The starting design is a nanobody that sits against a loop-rich surface of a bacterial DRTGG domain-containing protein, using framework residues as well as all three CDR loops. The structures and binding changes described here are all computed, not measured.

Target sequence: MSLTLAEIKVILNANVLTSKFDANTVIGMAYSADLMSDVLSFSQTDSLLITGLVDKTVVRTAHVANIKAIVFARGKVPNKDTVALADEKNIPLMITNFSKYESCGRLYEKGLRNSYDAK

Starting nanobody: EVQLVESGGGLVQPGGSLRLSCAASGRTSGILRMAWYRQAPGKGRELVAGILANGLKFYADSVKGRFTISRDNAKNTLYLQMNSLRPEDTAVYYCAAFDDDDDDDDDDDDDYGYYWGQGTLVTVSS

Modelled complex:
Amino acid sequence: MSLTLAEIKVILNANVLTSKFDANTVIGMAYSADLMSDVLSFSQTDSLLITGLVDKTVVRTAHVANIKAIVFARGKVPNKDTVALADEKNIPLMITNFSKYESCGRLYEKGLRNSYDAK
Amino acid sequence: EVQLVESGGGLVQPGGSLRLSCAASGRTSGILRMAWYRQAPGKGRELVAGILANGLKFYADSVKGRFTISRDNAKNTLYLQMNSLRPEDTAVYYCAAFDDDDDDDDDDDDDYGYYWGQGTLVTVSS
């Protein structure tokens, strides 16, 4: 099951930080990771990353892994360079006040799964 | 080290306006990434609005169009203009500041140095 970025934004009560944000973008899976090696191992082209990190390294890794959008948990505000890089790479950034666990749970309840685990 | 002091809270009727201020001291160079959070009774703290060091602003959907964040860099003061206030805006409002462009993220994988004010109470009631 998939969700649009507009639906994800509502579900997570999220704030969009990037100027580039296509609300109709379709997300087919989500996963949570704070280790960049895990991000690279589990990425797919229609994925959303939920993370407790907020630095530029997250955005660089997401770009390499073809991750479609990023959600920062716990209301953490990234710096200006991180937002600028995400805009440059066309990766929408959102922040949510929810924890990683709560964010994953809310999206999972709405049918957004990890396709790796859907077998 | 940054110290943050909020002011401007109070009791206001629905539809009214308030302007919150947050004076930052202790750090005399660099422009901080700053934000307003709020916490209603019995609820978790939520992000209301923020402003990055380059001046980029963002707002929670619940306040967009009604609240305006701004910063006076010369005075190191953050503002939140709150218009068309509603009872659901009742909360303690906190100013937060975050270090920007630290060379090393020594202790944590996140941004270094979160600073919080003591909070200022806003009550919207008829």
């Amino acid at each position: 099951m998939s969700l649009t970025l507009a639906e994800i934004k509502v579900i997570l009560n999220a704030n969009v930080l990037t100027s580039k944000f296509d609300a109709n973008t379709v997300i087919g899976m989500a996963y949570s990771a704070d280790l960049m090696s895990d991000v690279l191992s589990f990425s797919q082209t229609d994925s959303l990353l939920i993370t407790g990190l907020v630095d530029k390294t997250v955005v660089r890794t997401a770009h390499v892994a073809n991750i479609k959008a990023i959600v920062f948990a716990r209301g953490k505000v990234p710096n200006k360079d991180t937002v600028a890089l995400a805009d440059e790479k066309n990766i929408p950034l959102m922040i949510t006040n929810f924890s990683k666990y709560e964010s994953c749970g809310r999206l999972y309840e709405k049918g957004l799964r990890n396709s790796y685990d859907a077998k | 080290e940054v110290q943050l002091v909020e002011s401007g809270g109070g009791l206001v009727q629905p539809g009214g306006s308030l302007r919150l201020s947050c004076a930052a001291s202790g750090r005399t160079s660099g422009i901080l990434r700053m934000a307003w959070y709020r916490q209603a009774p019995g609820k978790g703290r939520e992000l209301v609005a923020g402003i990055l060091a380059n001046g980029l602003k963002f707002y929670a959907d619940s306040v967009k169009g009604r609240f305006t964040i701004s910063r006076d860099n010369a005075k190191n003061t953050l503002y939140l203009q709150m218009n068309s206030l509603r009872p659901e805006d009742t909360a303690v409002y906190y100013c937060a500041a975050f270090d920007d462009d630290d060379d090393d993220d020594d202790d944590d994988d996140d941004d270094y140095g979160y600073y919080w004010g003591q909070g200022t109470l806003v009550t919207v009631s008829s």

Numbering is sequential along each chain and follows no antibody scheme. Binder Arg33, Leu47 and Phe58 gather around target Val77, while Arg33 and Tyr37 hydrogen-bond to the target backbone at Val77 and Gly75, respectively. CDR2 rests on target Lys80, and the acidic CDR3 reaches target Arg74, Lys76 and Asn79. Each trial makes swaps in the parent sequence, meaning the best binder so far, and is compared with it.

In trial 1, Leu32Asp is predicted to strengthen binding greatly. This CDR1 leucine has no stable contact with the target, whereas aspartate lies against target Asn79 and hydrogen-bonds to the backbone of target Lys80. A small hydrogen-bond acceptor probably suits this polar patch better than a hydrocarbon does. The swap is kept.

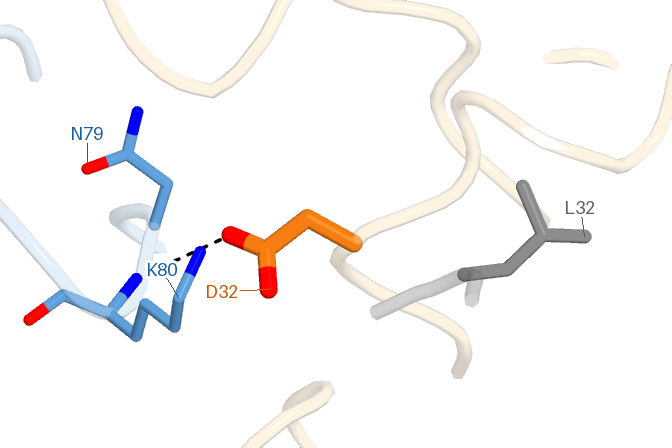
Leu32Asp beside target Asn79 and Lys80, with the old side chain gray, the new one orange and target residues blue. Here and below, any dashes link polar atoms that lie close in one sampled model; the text counts only contacts that most of the models share.

In trial 2, Leu52Phe should lower affinity in silico. Leucine at this CDR2 position touches target Lys80, and phenylalanine adds target Val77 and Asn79. The extra contact does not explain the loss, although the rigid ring may fit awkwardly. Leu52 stays.

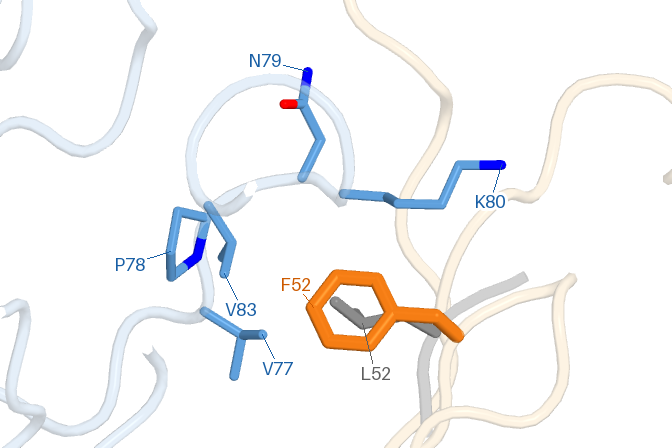
Leu52Phe with target Val77, Pro78, Asn79, Lys80 and Val83.

Should Asn54Thr and Tyr59Thr be adopted, as in trial 3, the target is expected to be held more tightly. Both lie in CDR2. Position 54 touches target Lys80 before and after, while position 59 goes from grazing target Asn15 to forming a backbone hydrogen bond with it. Binder Asp32 and Phe58 gain packing against target Lys80 and Asn15, respectively, and binder Asp61 loses its salt bridge to target Lys9. Both swaps carry forward, though this trial cannot separate their effects.

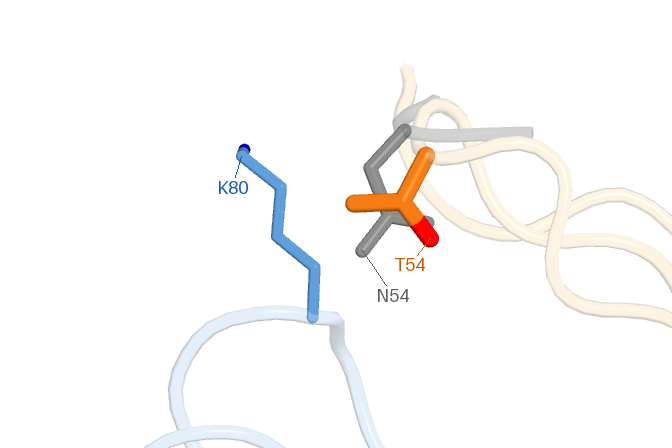
Asn54Thr with target Lys80.

As a result of Asp111Trp in trial 4, predicted affinity roughly holds. The CDR3 aspartate has no lasting partner, and tryptophan leans on target Lys76. Aromatic rings can pack well along a lysine side chain, but this contact seems to add little, and the swap is dropped.

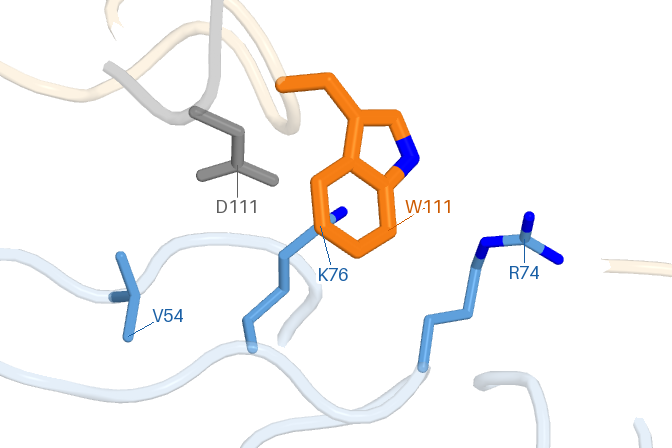
Asp111Trp with target Val54, Arg74 and Lys76.

With Thr59Tyr in place in trial 5, the binder is predicted to underperform the parent sequence. This reversal isolates position 59 and supports keeping threonine. The contacts do not show why: the backbone hydrogen bond to target Asn15 survives, and binder Asp32 even gains a salt bridge to target Lys80.

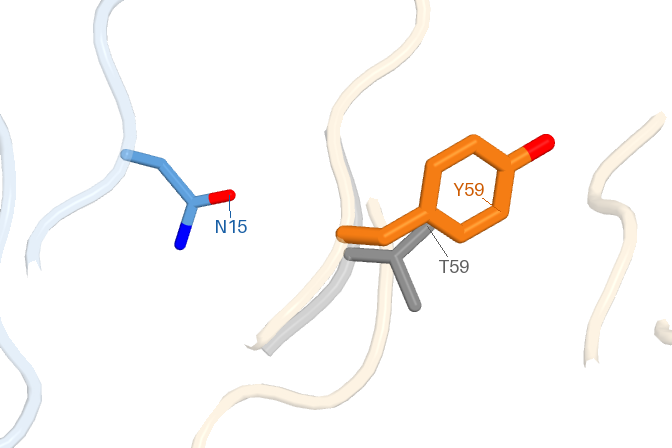
Thr59Tyr with target Asn15.

In trial 6, modelled binding after Phe98Gly is better than that of the parent sequence. Neither residue at this CDR3 position makes a persistent target contact, but the pose shifts and binder Leu52 comes away from target Lys80. Removing the ring may let the nanobody settle differently, an indirect effect that the contacts cannot confirm. Gly98 is kept.

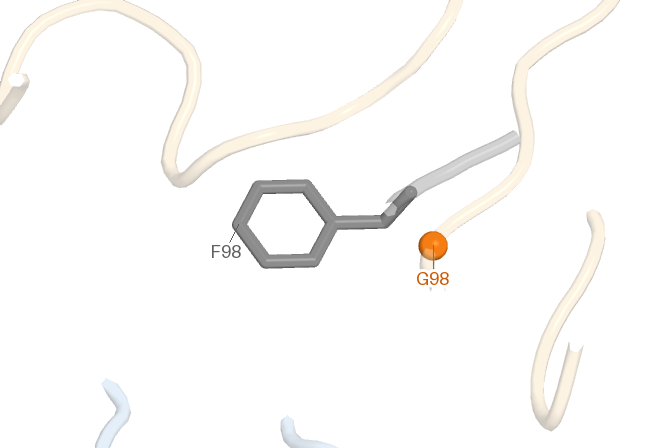
Phe98Gly, with no target residue near enough to be drawn.

In trial 7, Phe58Leu with Tyr112Pro is predicted to weaken binding. In CDR2, leucine retains the ring's contacts with target Asn15, Leu17 and Val77 but no longer reaches target Ile95. In CDR3, proline touches target Lys76 as tyrosine does. Either reduced hydrophobic packing or proline's constraint on the backbone could be responsible, and neither swap is kept.

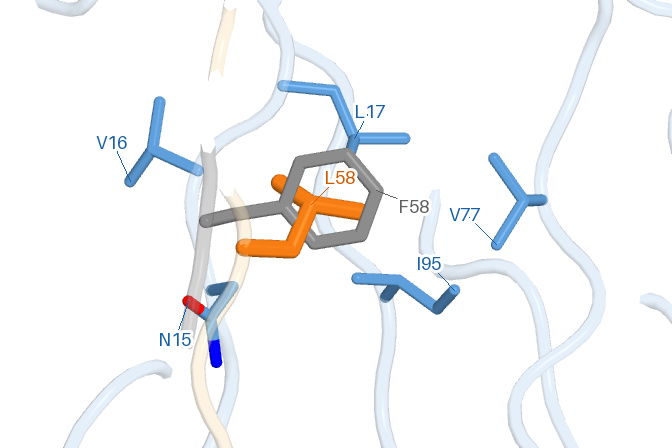
Phe58Leu with target Asn15, Val16, Leu17, Val77 and Ile95.

In silico, Asp105Tyr in trial 8 should leave affinity about the same. Neither side chain engages the target from this part of CDR3. Binder Asp107 comes near the like-charged target Asp34, with no evident net cost. The parent sequence stands.

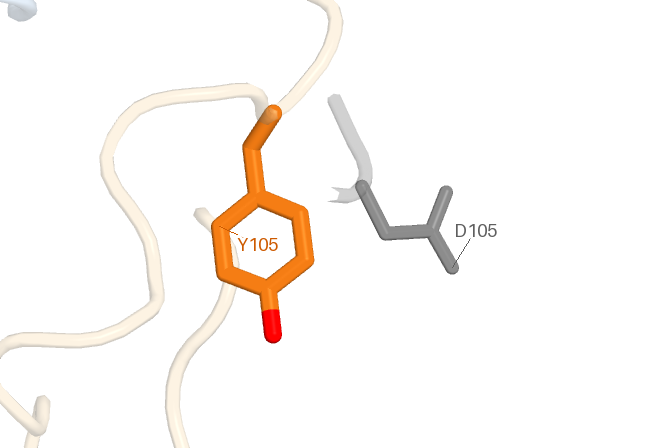
Asp105Tyr, with the old binder laid onto the new pose and no target residue near enough to be drawn.

Should Leu52Asp and Phe58Leu be adopted, as in trial 9, the target is expected to be held far more weakly. Position 52 only skims the target with either residue, but aspartate brings a charge near the nonpolar target Leu17 and Val77. Leu58 again misses target Ile95. Packing is also lost between binder Leu47 and target Val77 and between binder Asp32 and target Lys80, although binder Ala53 picks up target Asn79 and Lys80. A disturbed hydrophobic patch is a plausible cause, and both swaps are discarded.

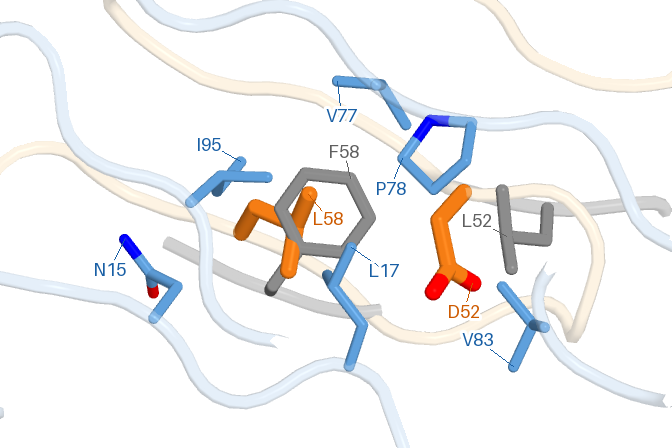
Leu52Asp and Phe58Leu with target Asn15, Leu17, Val77, Pro78, Val83 and Ile95.

Following Asp106Leu in trial 10, computed affinity is essentially unchanged. Neither residue at this CDR3 position stays in contact with the target, so leucine presumably has no surface to bury itself against. Asp106 remains.

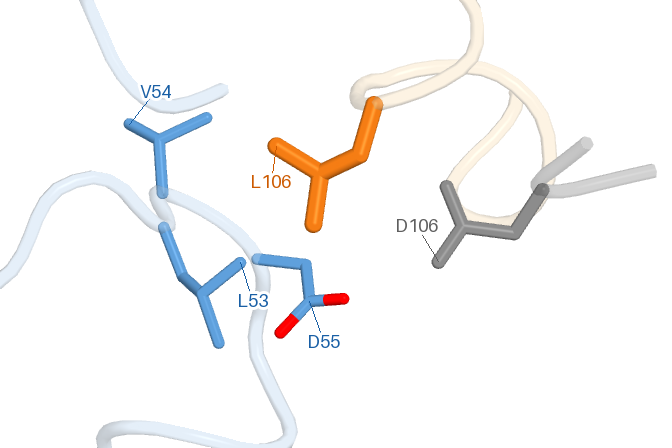
Asp106Leu with target Leu53, Val54 and Asp55, the old binder laid onto the new pose.

With Asp100Asn and Tyr114Leu in place in trial 11, the binder is predicted to outperform the parent sequence. In CDR3, Asp100 forms a salt bridge with target Lys80. Asparagine instead packs against target Lys80 and Asp81, hydrogen-bonding to both the backbone and the side chain of the latter. A neutral amide can donate hydrogen bonds to a carboxylate that would repel aspartate, which may explain the fit. Meanwhile, Leu114 gives up the tyrosine's hydrogen bond to the backbone of target Val77 and finds no stable replacement. The gain belongs to the pair, and both swaps carry forward.

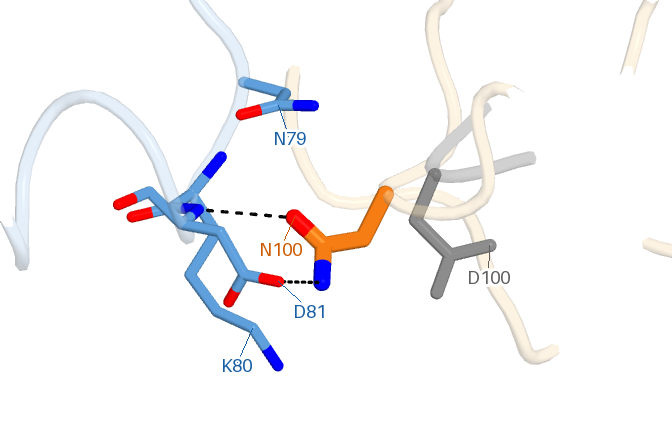
Asp100Asn with target Asn79, Lys80 and Asp81.

In trial 12, predicted binding after Asp32Leu and Leu56Lys is far worse than that of the parent sequence. In the parent, Asp32 engages target Asn79 and Lys80, and Leu56 in CDR2 rests on target Leu17. The variant cannot be placed reliably, so its contacts are unknown. Undoing the swap from trial 1 probably hurts, and a charge facing target Leu17 may hurt too. Neither swap is kept.

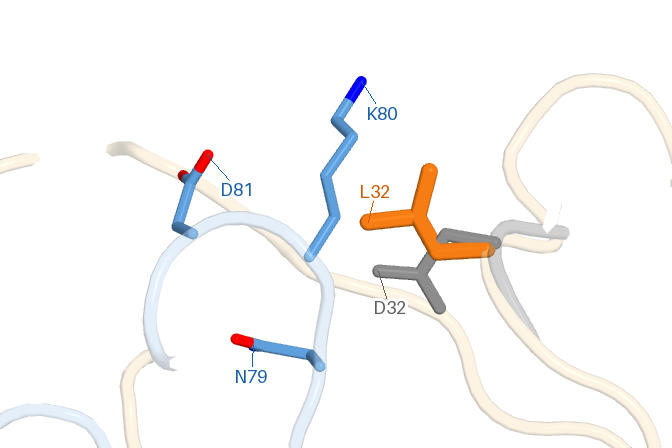
Asp32Leu with target Asn79, Lys80 and Asp81, the variant laid onto the parent's pose.

In trial 13, Asn100Arg with Tyr112Thr is predicted to weaken binding sharply. Arginine loses the hydrogen bonds to target Asp81 and merely brushes target Asn79, perhaps being too long for the site. Threonine keeps the tyrosine's contact with target Lys76 but not with target Arg74, and binder Arg33 slips off target Pro78. Both swaps are dropped.

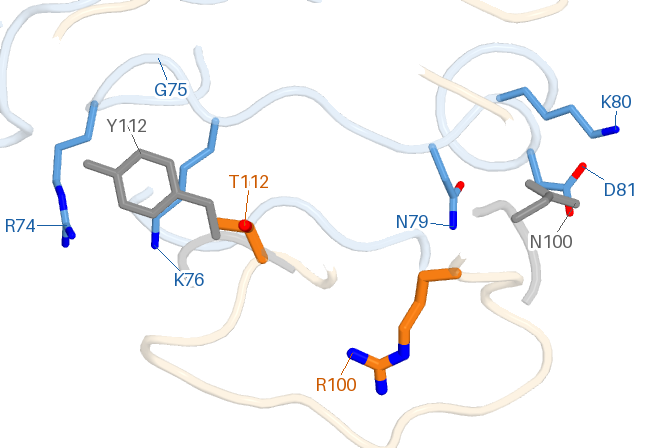
Asn100Arg and Tyr112Thr with target Arg74, Gly75, Lys76, Asn79, Lys80 and Asp81.

In silico, Arg33Ser and Asn100Arg in trial 14 should lower affinity greatly. Arg33 in CDR1 lies along target Val77, Pro78 and Asn79, whereas serine only grazes the first two and lacks the backbone hydrogen bond. Arg100 again forfeits the bonds to target Asp81, this time placing its positive charge near target Lys80. A new contact between binder Ala53 and that lysine evidently does not compensate, and the parent sequence stands.

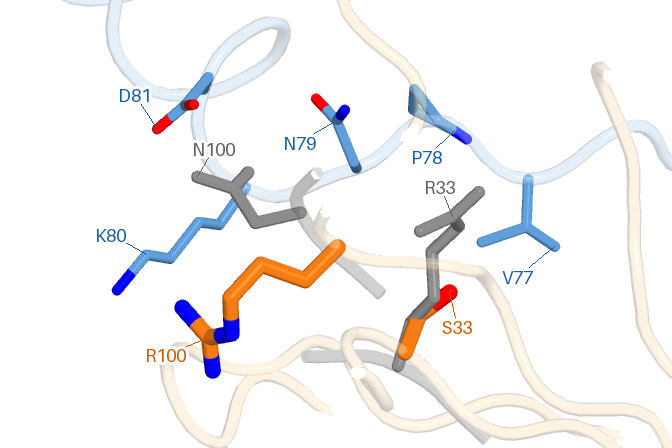
Arg33Ser and Asn100Arg with target Val77 through Asp81.

Should Arg33Leu be adopted, as in trial 15, the target is expected to be held far more weakly. Leucine still touches target Val77 but loses the hydrogen bond to its backbone, along with contact with target Pro78 and Asn79. Binder Leu47 and Asn100 also lose packing against target Ile95 and Asp81, respectively, while binder Asp109 gains a salt bridge to target Arg74. This single swap suggests that arginine's reach and hydrogen bonding help seat the wider interface. Arg33 stays.

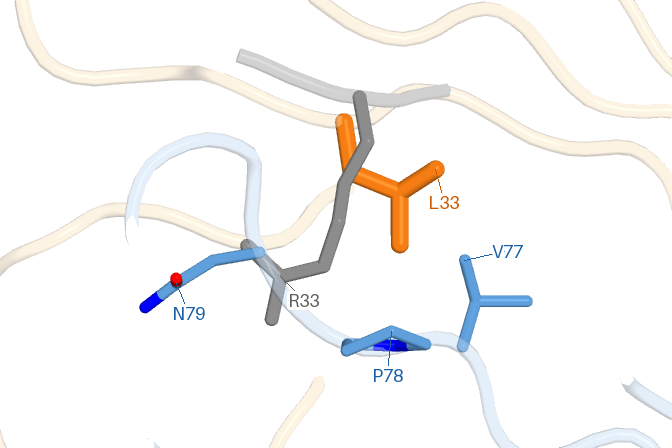
Arg33Leu with target Val77, Pro78 and Asn79.

As a result of Leu56Arg and Tyr112Phe in trial 16, predicted affinity decreases steeply. In the parent sequence, Leu56 meets target Leu17, and Tyr112 lies against target Arg74 and Lys76. No trustworthy placement emerges for the variant. Because phenylalanine preserves the ring, the new charge at position 56 is the likelier cause, consistent with trial 12, but neither trial isolates it. Neither swap is kept.

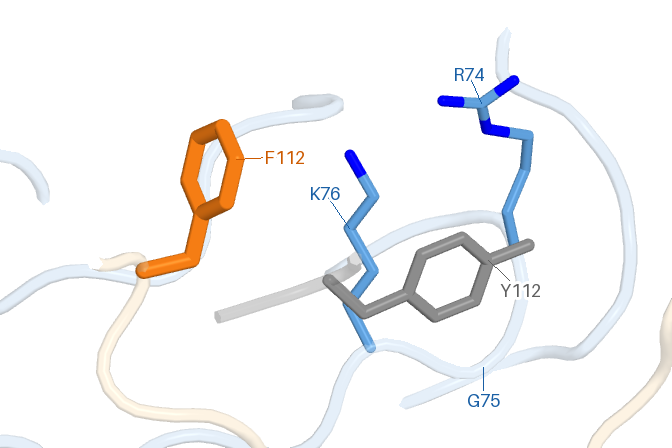
Tyr112Phe with target Arg74, Gly75 and Lys76, the variant laid onto the parent's pose.

The best design overall comes from trial 11 and is predicted to bind far better than the start, with a confidently modelled interface. It carries Leu32Asp, Asn54Thr, Tyr59Thr, Phe98Gly, Asp100Asn and Tyr114Leu.

Final nanobody: EVQLVESGGGLVQPGGSLRLSCAASGRTSGIDRMAWYRQAPGKGRELVAGILATGLKFTADSVKGRFTISRDNAKNTLYLQMNSLRPEDTAVYYCAAGDNDDDDDDDDDDDYGLYWGQGTLVTVSS

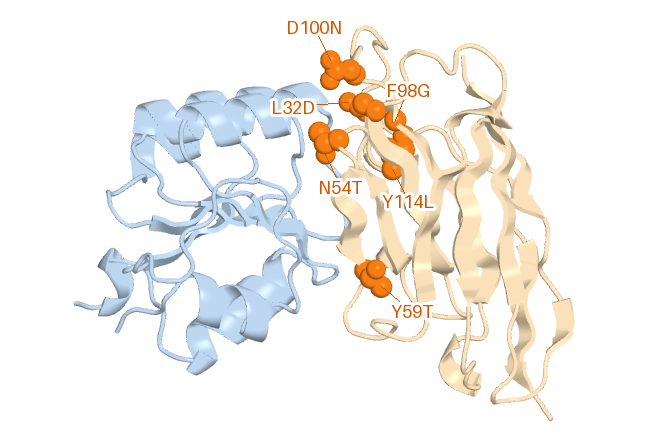
The final complex, with the target pale blue, the binder pale orange and side chains that differ from the start as orange spheres.

Against this target, the predictions favor a binder that hydrogen-bonds along the target's Gly75 to Asp81 segment and covers the adjoining hydrophobic patch. Single swaps give the clearest support to a small acceptor, Asp32, at the backbone of target Lys80 and a long donor, Arg33, at the backbone of target Val77. Paired swaps point to a neutral amide, Asn100, facing target Asp81, a nonpolar Leu56 on target Leu17, and an aromatic Phe58 large enough to reach target Ile95. Binder Tyr37, Leu47 and Tyr112 also line the interface, though none is tested alone. The predictions further prefer Thr59 and Gly98 in the binder to aromatic residues, for reasons the contacts leave open. They disfavor phenylalanine at binder position 52, shorter side chains at 33 and, on paired evidence, aspartate at 52, positive charge at 56 and arginine at 100. Larger, more hydrophobic residues at CDR3 positions 105, 106 and 111 bring no predicted benefit.